# Substitutions in a minibinder against a DUF3768 domain-containing protein

The starting design is a 64-residue minibinder that lays its second strand along a strand of the target, a DUF3768 domain-containing protein from Hyphomicrobiales, and rests its helix on the adjoining surface. All structures and binding effects described here are computed, not measured.

Target sequence: MLNDTNTATIRSLNDGFRRNLVFGGTVLLTQGVTCLEPDRLAELLEAVRTFDSFTPDNDPHGEHDFGAIDQNAVRYFWKIDYYDLSKKAYSPDPANSTVTQRVMTIMRADEY

Starting design: MKLYEFKLEITAKNKKGEEEKGTYIFYATDDIAKIVITEFITRVLEDDEGYTDIKIKTFKKQLN

Backbone model:
């Protein structure tokens, strides 16, 4: 169970990874995302970087680890998952980046 | 059209001069991969986030 200090650290790590969208972990782009025309792909990735529509309903734990984006009548998700360094199991401490491998998946909602 | 599994291993130096590493994995055509590399990864890191010394190793495996 995470305390408020751990939650803030997790949120900061997630926000940093999402905003640069390169460093902080591994980014997976699904086929539903990479099939987009170039301009639409760039718009989606920028929308992920600038996402700020967190609410208590969609982000009840305050970790900023998931969001939905509607673009051109299609819904997309981005999601950050926390693995141990081998990526075989859940991270022992998501607030500690030295024992965590973050994986962000950007996908169409119907690929989830 | 030819589809590939791309793995990009990306390094760059942040504003403090520290080296950072990241990974992209995706399935795409060559044209889309070029857009991901040039118009998104490189642009964001250089122009928006102030990274320097950006290096990208590209591994690709044809799927079809």
């Amino acid at each position: 169970m995470l305390n408020d200090t751990n939650t803030a650290t997790i949120r900061s790590l997630n926000d940093g990874f999402r905003r640069n969208l390169v460093f902080g972990g591994t980014v997976l782009l699904t086929q539903g995302v990479t099939c987009l025309e170039p301009d639409r792909l760039a718009e989606l990735l920028e929308a992920v970087r600038t996402f700020d529509s967190f609410t208590p309903d969609n982000d009840p734990h305050g970790e900023h680890d998931f969001g939905a984006i509607d673009q051109n009548a299609v819904r997309y998700f981005w999601k950050i998952d926390y693995y141990d360094l081998s990526k075989k199991a859940y991270s022992p401490d998501p607030a500690n980046s030295t024992v965590t491998q973050r994986v962000m998946t950007i996908m169409r909602a119907d690929e989830y | 059209m030819k589809l590939y599994e791309f793995k990009l291993e990306i390094t760059a130096k942040n504003k403090k001069g520290e080296e950072e590493k990241g990974t992209y994995i995706f399935y795409a055509t060559d044209d889309i991969a070029k857009i991901v590399i040039t118009e998104f990864i490189t642009r964001v890191l250089e122009d928006d986030e102030g990274y320097t010394d950006i290096k990208i190793k590209t591994f690709k495996k044809q799927l079809n």

Binder Thr23 and Ile25 pair through backbone hydrogen bonds with target Gly25, Val27 and Leu29. Binder side chains including Ile10, Tyr24 and Leu45 gather around the target's hydrophobic Leu21–Val22–Phe23 loop, while the binder helix reaches from target Pro38 to Arg49. Each trial modifies the reference, the best design so far, and its substitutions are carried forward only if the variant ranks higher.

## Trial 1: Leu45Thr + Asp48Gln

In the binder helix, Leu45 contacts target Val22 and Phe23, and Asp48 forms a salt bridge with target Arg49 near the like-charged Glu46. With Leu45Thr + Asp48Gln, the binder is predicted to bind less avidly. Thr45 has no stable target contact, while Gln48 hydrogen-bonds to target Asn20 and touches Val22 and Phe23. Lost leucine packing is a plausible cause, although the two effects are not separated.

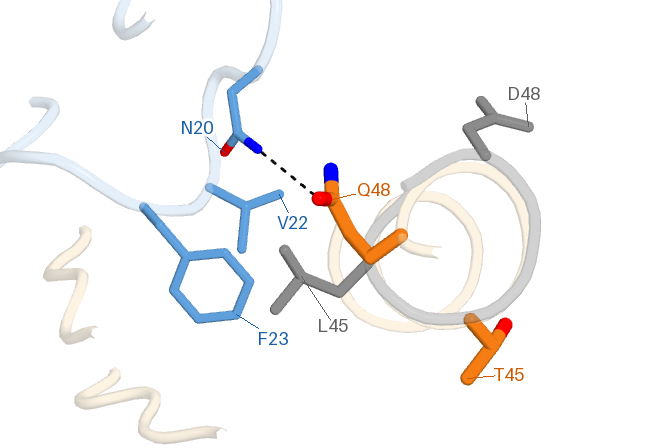
Leu45Thr + Asp48Gln near target Asn20, Val22 and Phe23, with the old binder overlaid on the new pose, old side chains gray, new ones orange and target residues blue. Here and below, any dashes link polar atoms that lie close in one sampled model; the text counts only contacts that most of the models share.

## Trial 2: Arg43Leu

Arg43, in the binder helix, makes no persistent target contact in the reference. For predicted binding, Arg43Leu is very harmful. Leu43 also lacks a stable partner, so the contacts do not explain the result. Removing a positive charge near target Glu46 may contribute.

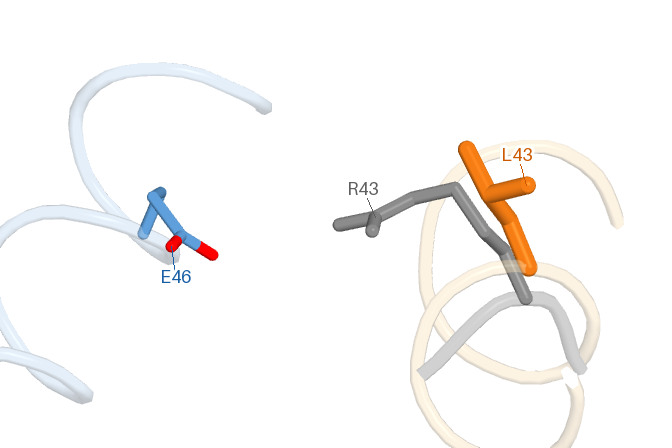
Arg43Leu with target Glu46.

## Trial 3: Ile35Lys + Asp48Leu

Along the binder helix, Ile35 rests on target Pro38 and Asp48 pairs with target Arg49. The Ile35Lys + Asp48Leu variant is expected to bind about as tightly as the reference. Lys35 only grazes the proline, and Leu48 meets target Phe23. New hydrophobic contact and relief of repulsion from target Glu46 may offset the lost packing and salt bridge.

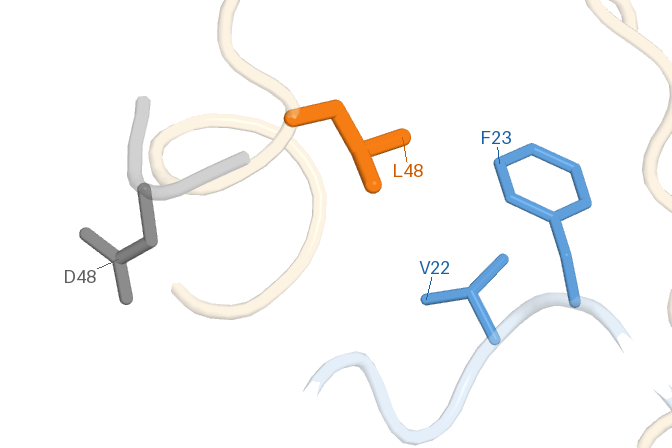
Asp48Leu near target Val22 and Phe23, with the old binder overlaid on the new pose.

## Trial 4: Ile32Met

Ile32, early in the binder helix, lies against target Pro38. With Ile32Met, the binder is predicted to bind far less avidly. Methionine contacts target Thr34 and Leu41 instead. A compact, branched side chain may fit beside the proline better than a long, flexible one.

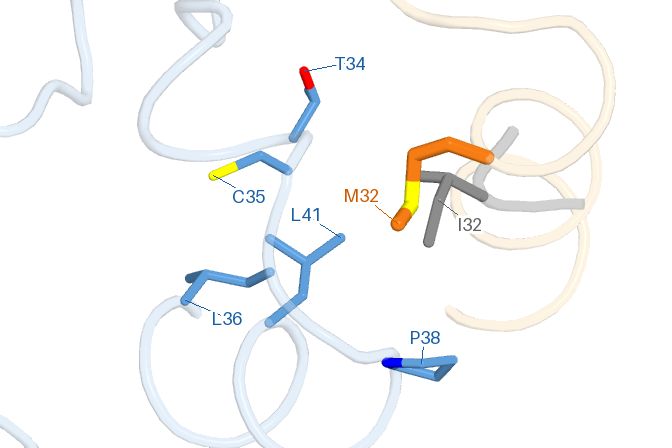
Ile32Met with target Thr34, Cys35, Leu36, Pro38 and Leu41.

## Trial 5: Ile10Met

Ile10, on the binder's first strand, touches target Val22 and Phe23. For modelled binding, Ile10Met is strongly detrimental. Met10 keeps only the valine contact, and binder Phe40 and Ile41 lose touch with target Arg49 and Val22, respectively. Isoleucine's shape probably helps organize the packing around the target loop.

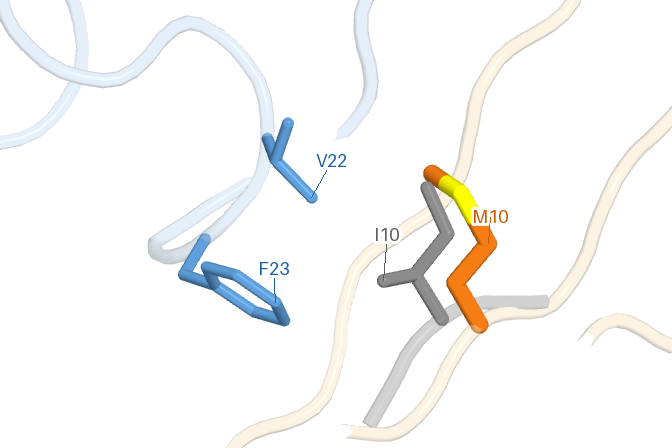
Ile10Met with target Val22 and Phe23.

## Trial 6: Tyr24His

Tyr24, on the binder's pairing strand, hydrogen-bonds to the backbone of target Leu21 and nestles among Leu21, Val22, Val27 and Leu29. The Tyr24His variant is expected to bind far less tightly than the reference. Histidine preserves the hydrogen bond but loses packing against target Leu21 and Leu29. This suggests that the site needs the larger, more hydrophobic ring and that the hydrogen bond alone is insufficient.

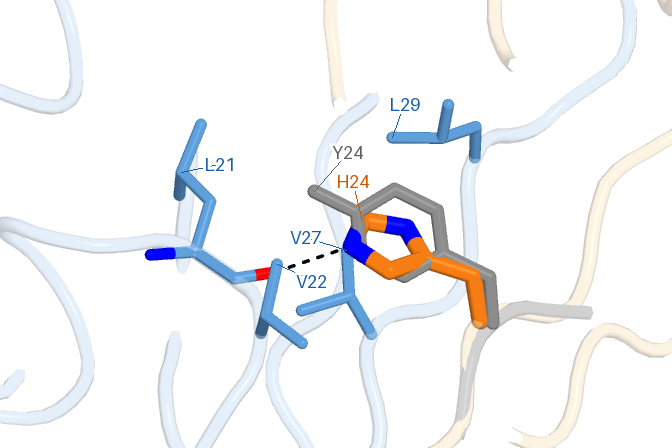
Tyr24His with target Leu21, Val22, Val27 and Leu29.

## Trial 7: Lys21Glu + Thr58Ile

Lys21, on the binder's pairing strand, brushes target Phe23 and Gly24, while Thr58, on its third strand, has no stable target contact. With Lys21Glu + Thr58Ile, the binder is predicted to bind more avidly, and this variant becomes the reference. Glu21 forms a backbone hydrogen bond with target Gly24, and Ile58 remains off the interface. Longer strand pairing or isoleucine's preference for strands could help, but neither substitution can be credited alone.

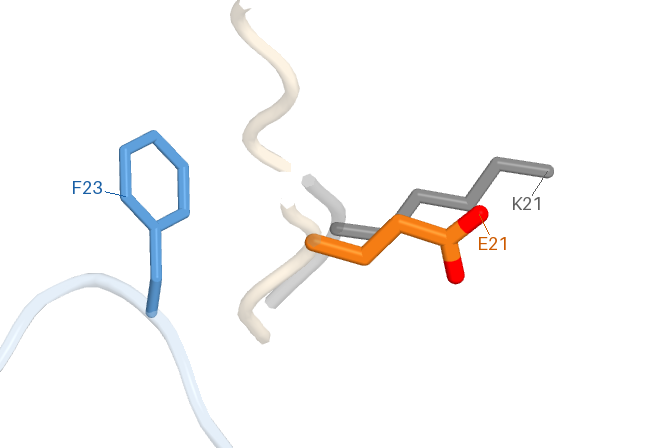
Lys21Glu with target Phe23.

## Trial 8: Ile25Val

Binder Ile25 pairs with the backbone of target Val27 and Leu29, and its side chain covers target Thr26 and Leu28. For predicted binding, Ile25Val is harmful. Valine retains the hydrogen bonds and the leucine contact but no longer reaches the threonine, and the helix contacts rearrange. Reduced packing is a likely reason, whether local or farther away.

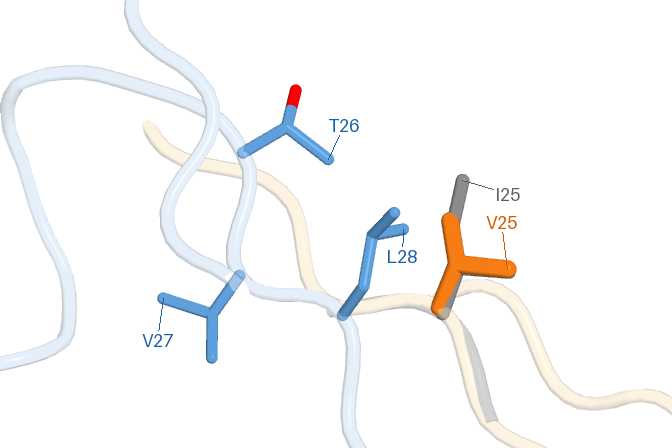
Ile25Val with target Thr26, Val27 and Leu28.

## Trial 9: Ile10Glu + Gly22Arg

Binder Ile10 sits against target Val22 and Phe23, and Gly22, on the pairing strand, skims those residues and target Gly25. The Ile10Glu + Gly22Arg variant is expected to bind far less tightly than the reference. It cannot be placed reliably on the target, so its contacts are unknown. Charge beside the hydrophobic loop, added bulk in place of glycine, or both may be responsible.

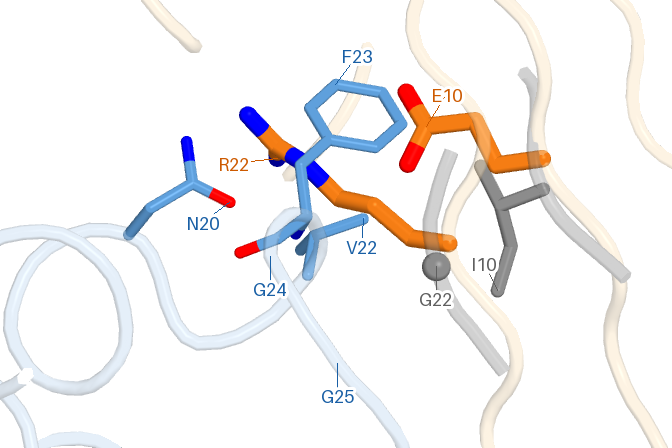
Ile10Glu + Gly22Arg overlaid on the earlier design's pose, with target Asn20, Val22, Phe23, Gly24 and Gly25.

## Trial 10: Lys34Ile

Lys34, in the binder helix, has no lasting contact with the target. With Lys34Ile, the binder is predicted to bind more avidly, and the substitution is carried forward. Ile34 has no such contact either, but binder Ala33 now meets target Thr34, and binder Val36 meets target Pro38 and Leu41. The benefit seems indirect, perhaps a better seating of the helix that outweighs the loss of backbone hydrogen bonds to target Gly24 and Gly25.

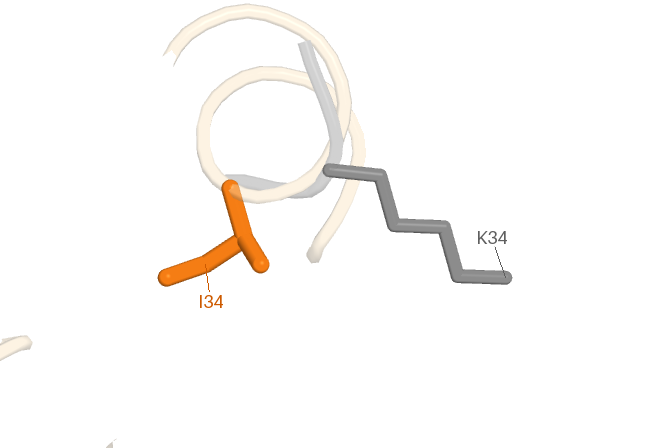
Lys34Ile, with no target residue near enough to be drawn.

## Trial 11: Asn14Asp + Glu49Gln

Asn14, on the binder's first strand, has no stable target partner, whereas Glu49, in its helix, touches target Asn20 and forms a salt bridge with Arg49. For computed binding, Asn14Asp + Glu49Gln is essentially inconsequential. Neither new residue engages the target consistently. The salt bridge may add little, as is common for ion pairs exposed to water.

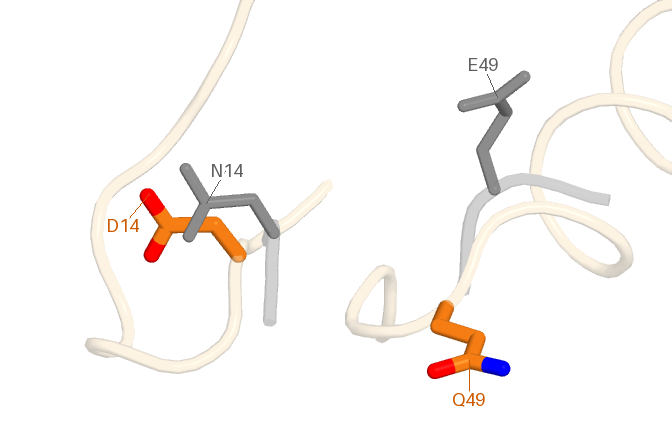
Asn14Asp + Glu49Gln, with the old binder overlaid on the new pose and no target residue near enough to be drawn.

## Trial 12: Glu20Val + Tyr51Glu

Binder Glu20, on the pairing strand, and Tyr51, in the loop after the helix, both contact target Phe23. The Glu20Val + Tyr51Glu variant is expected to bind far less tightly than the reference. Both replacements still touch the phenylalanine, but the binder shifts, and its Ala33 and Val36 lose their recently gained contacts. Trading an aromatic ring for a carboxylate beside this hydrophobic residue may be costly, though the valine could also contribute.

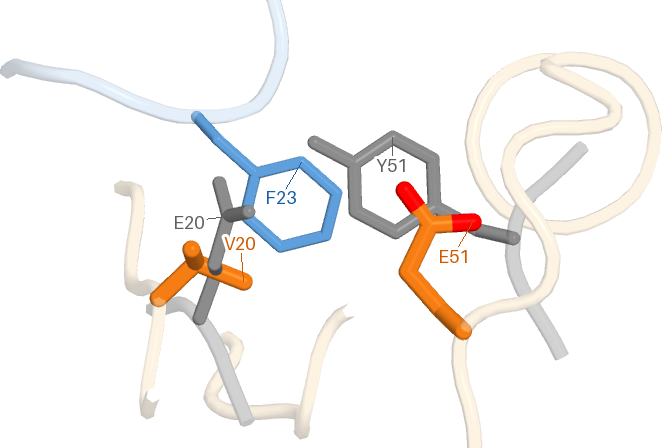
Glu20Val + Tyr51Glu with target Phe23.

## Trial 13: Phe26Val

Phe26, on the binder's pairing strand, leans on target Leu29 and Thr34. With Phe26Val, the binder is predicted to bind more avidly, and this variant becomes the reference. Val26 keeps only the leucine contact, while binder Tyr24, Tyr27 and Ala28 gain contacts with target Val22, Leu28 and Thr34, respectively. A smaller, strand-favoring residue may let its neighbors settle closer. Binder Ile25 also parts from target Thr26, so that contact appears dispensable here.

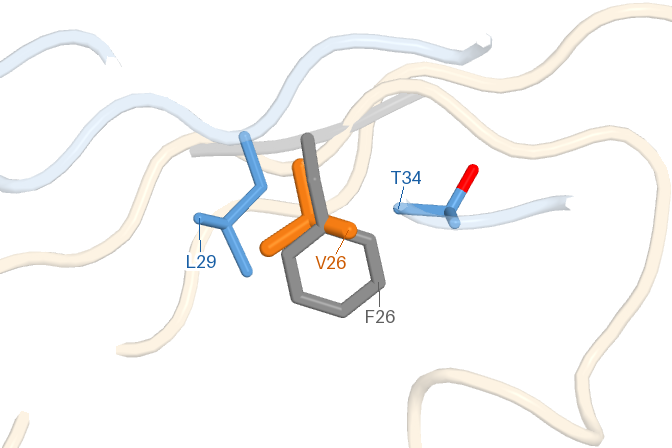
Phe26Val with target Leu29 and Thr34.

## Trial 14: Tyr27Leu

Tyr27, on the same binder strand, touches target Leu28 and hydrogen-bonds through its backbone to target Leu29 and Thr34. For predicted binding, Tyr27Leu makes little difference, and tyrosine stays. Leu27 retains the hydrogen bonds and lies against target Thr30 instead. The backbone may therefore matter more here than the ring.

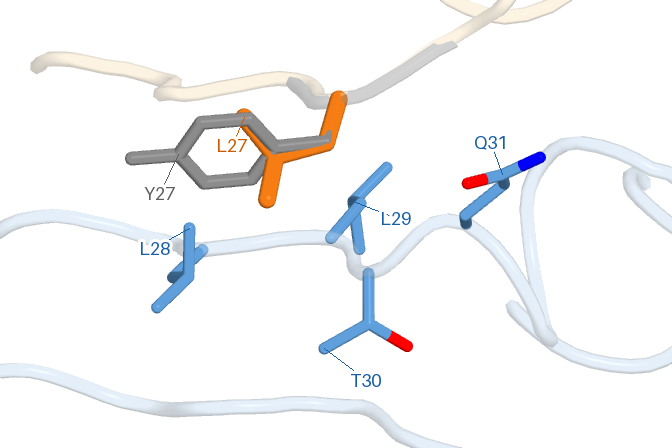
Tyr27Leu with target Leu28, Leu29, Thr30 and Gln31.

## Trial 15: Ala28Leu

Ala28 ends the binder's pairing strand, against target Thr34. The Ala28Leu variant is expected to bind far less tightly than the reference. Leucine touches the same residue, so the contacts offer no explanation. The space may simply be too small for it.

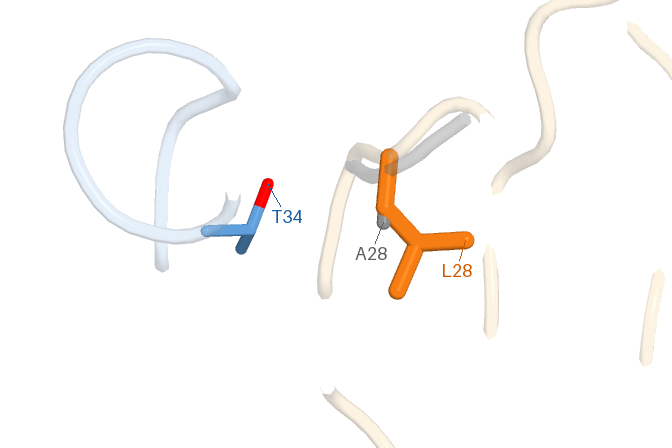
Ala28Leu with target Thr34.

## Trial 16: Gly22Tyr

Binder Gly22 makes only glancing contact with target Val22, Phe23 and Gly25. With Gly22Tyr, the binder is predicted to bind far less avidly. Tyr22 meets target Phe23, but binder Ile10 and Ala12 lose their contacts with the target loop. The ring probably keeps the loop from seating, consistent with the poor result when arginine occupies this position in trial 9.

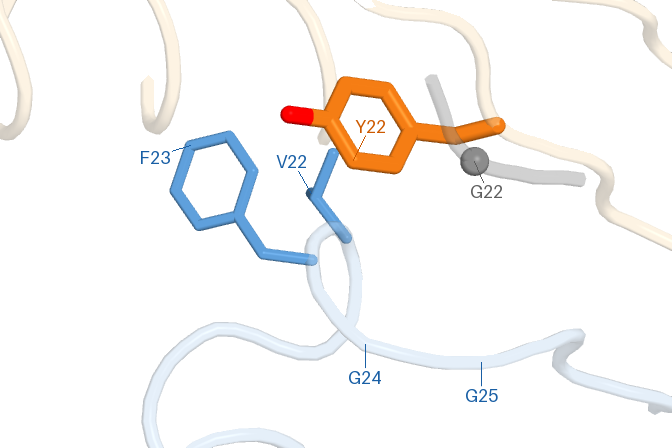
Gly22Tyr with target Val22, Phe23, Gly24 and Gly25.

## The final design

The best design is the variant from trial 13, carrying Lys21Glu + Phe26Val + Lys34Ile + Thr58Ile. Its predicted binding is far better than that of the starting design, and its interface is modelled with confidence.

Final design: MKLYEFKLEITAKNKKGEEEEGTYIVYATDDIAIIVITEFITRVLEDDEGYTDIKIKIFKKQLN

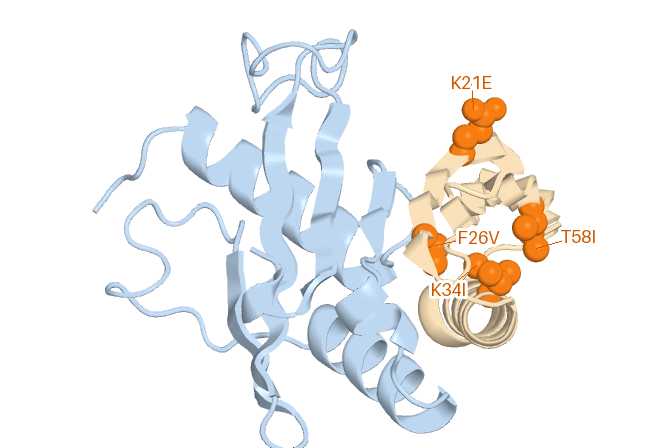
The final complex, with the target pale blue, the binder pale orange and side chains that differ from the start as orange spheres.

## What this target wants from a binder

The predictions favor a binder strand, spanning positions 23 to 27, that pairs with target Val27 and Leu29, together with hydrophobic packing around target Val22 and Phe23. In the binder, Ile10 is preferred to methionine, Tyr24 to histidine and Ile25 to valine. Leu45 and Tyr51 also appear useful against the target loop, although each is tested only alongside another substitution.

Small side chains are favored at binder Gly22, Val26 and Ala28, while position 27 accepts tyrosine or leucine. In the binder helix, the predictions favor isoleucine at 32 and 34 and arginine at 43, which pairs with target Glu46 in the final model. The acidic residues at 48 and 49 seem more replaceable. The changes to avoid are added bulk at binder positions 22 and 28, methionine at 10 or 32, leucine at 43 and, probably, polar replacements for the hydrophobic residues that surround the target loop.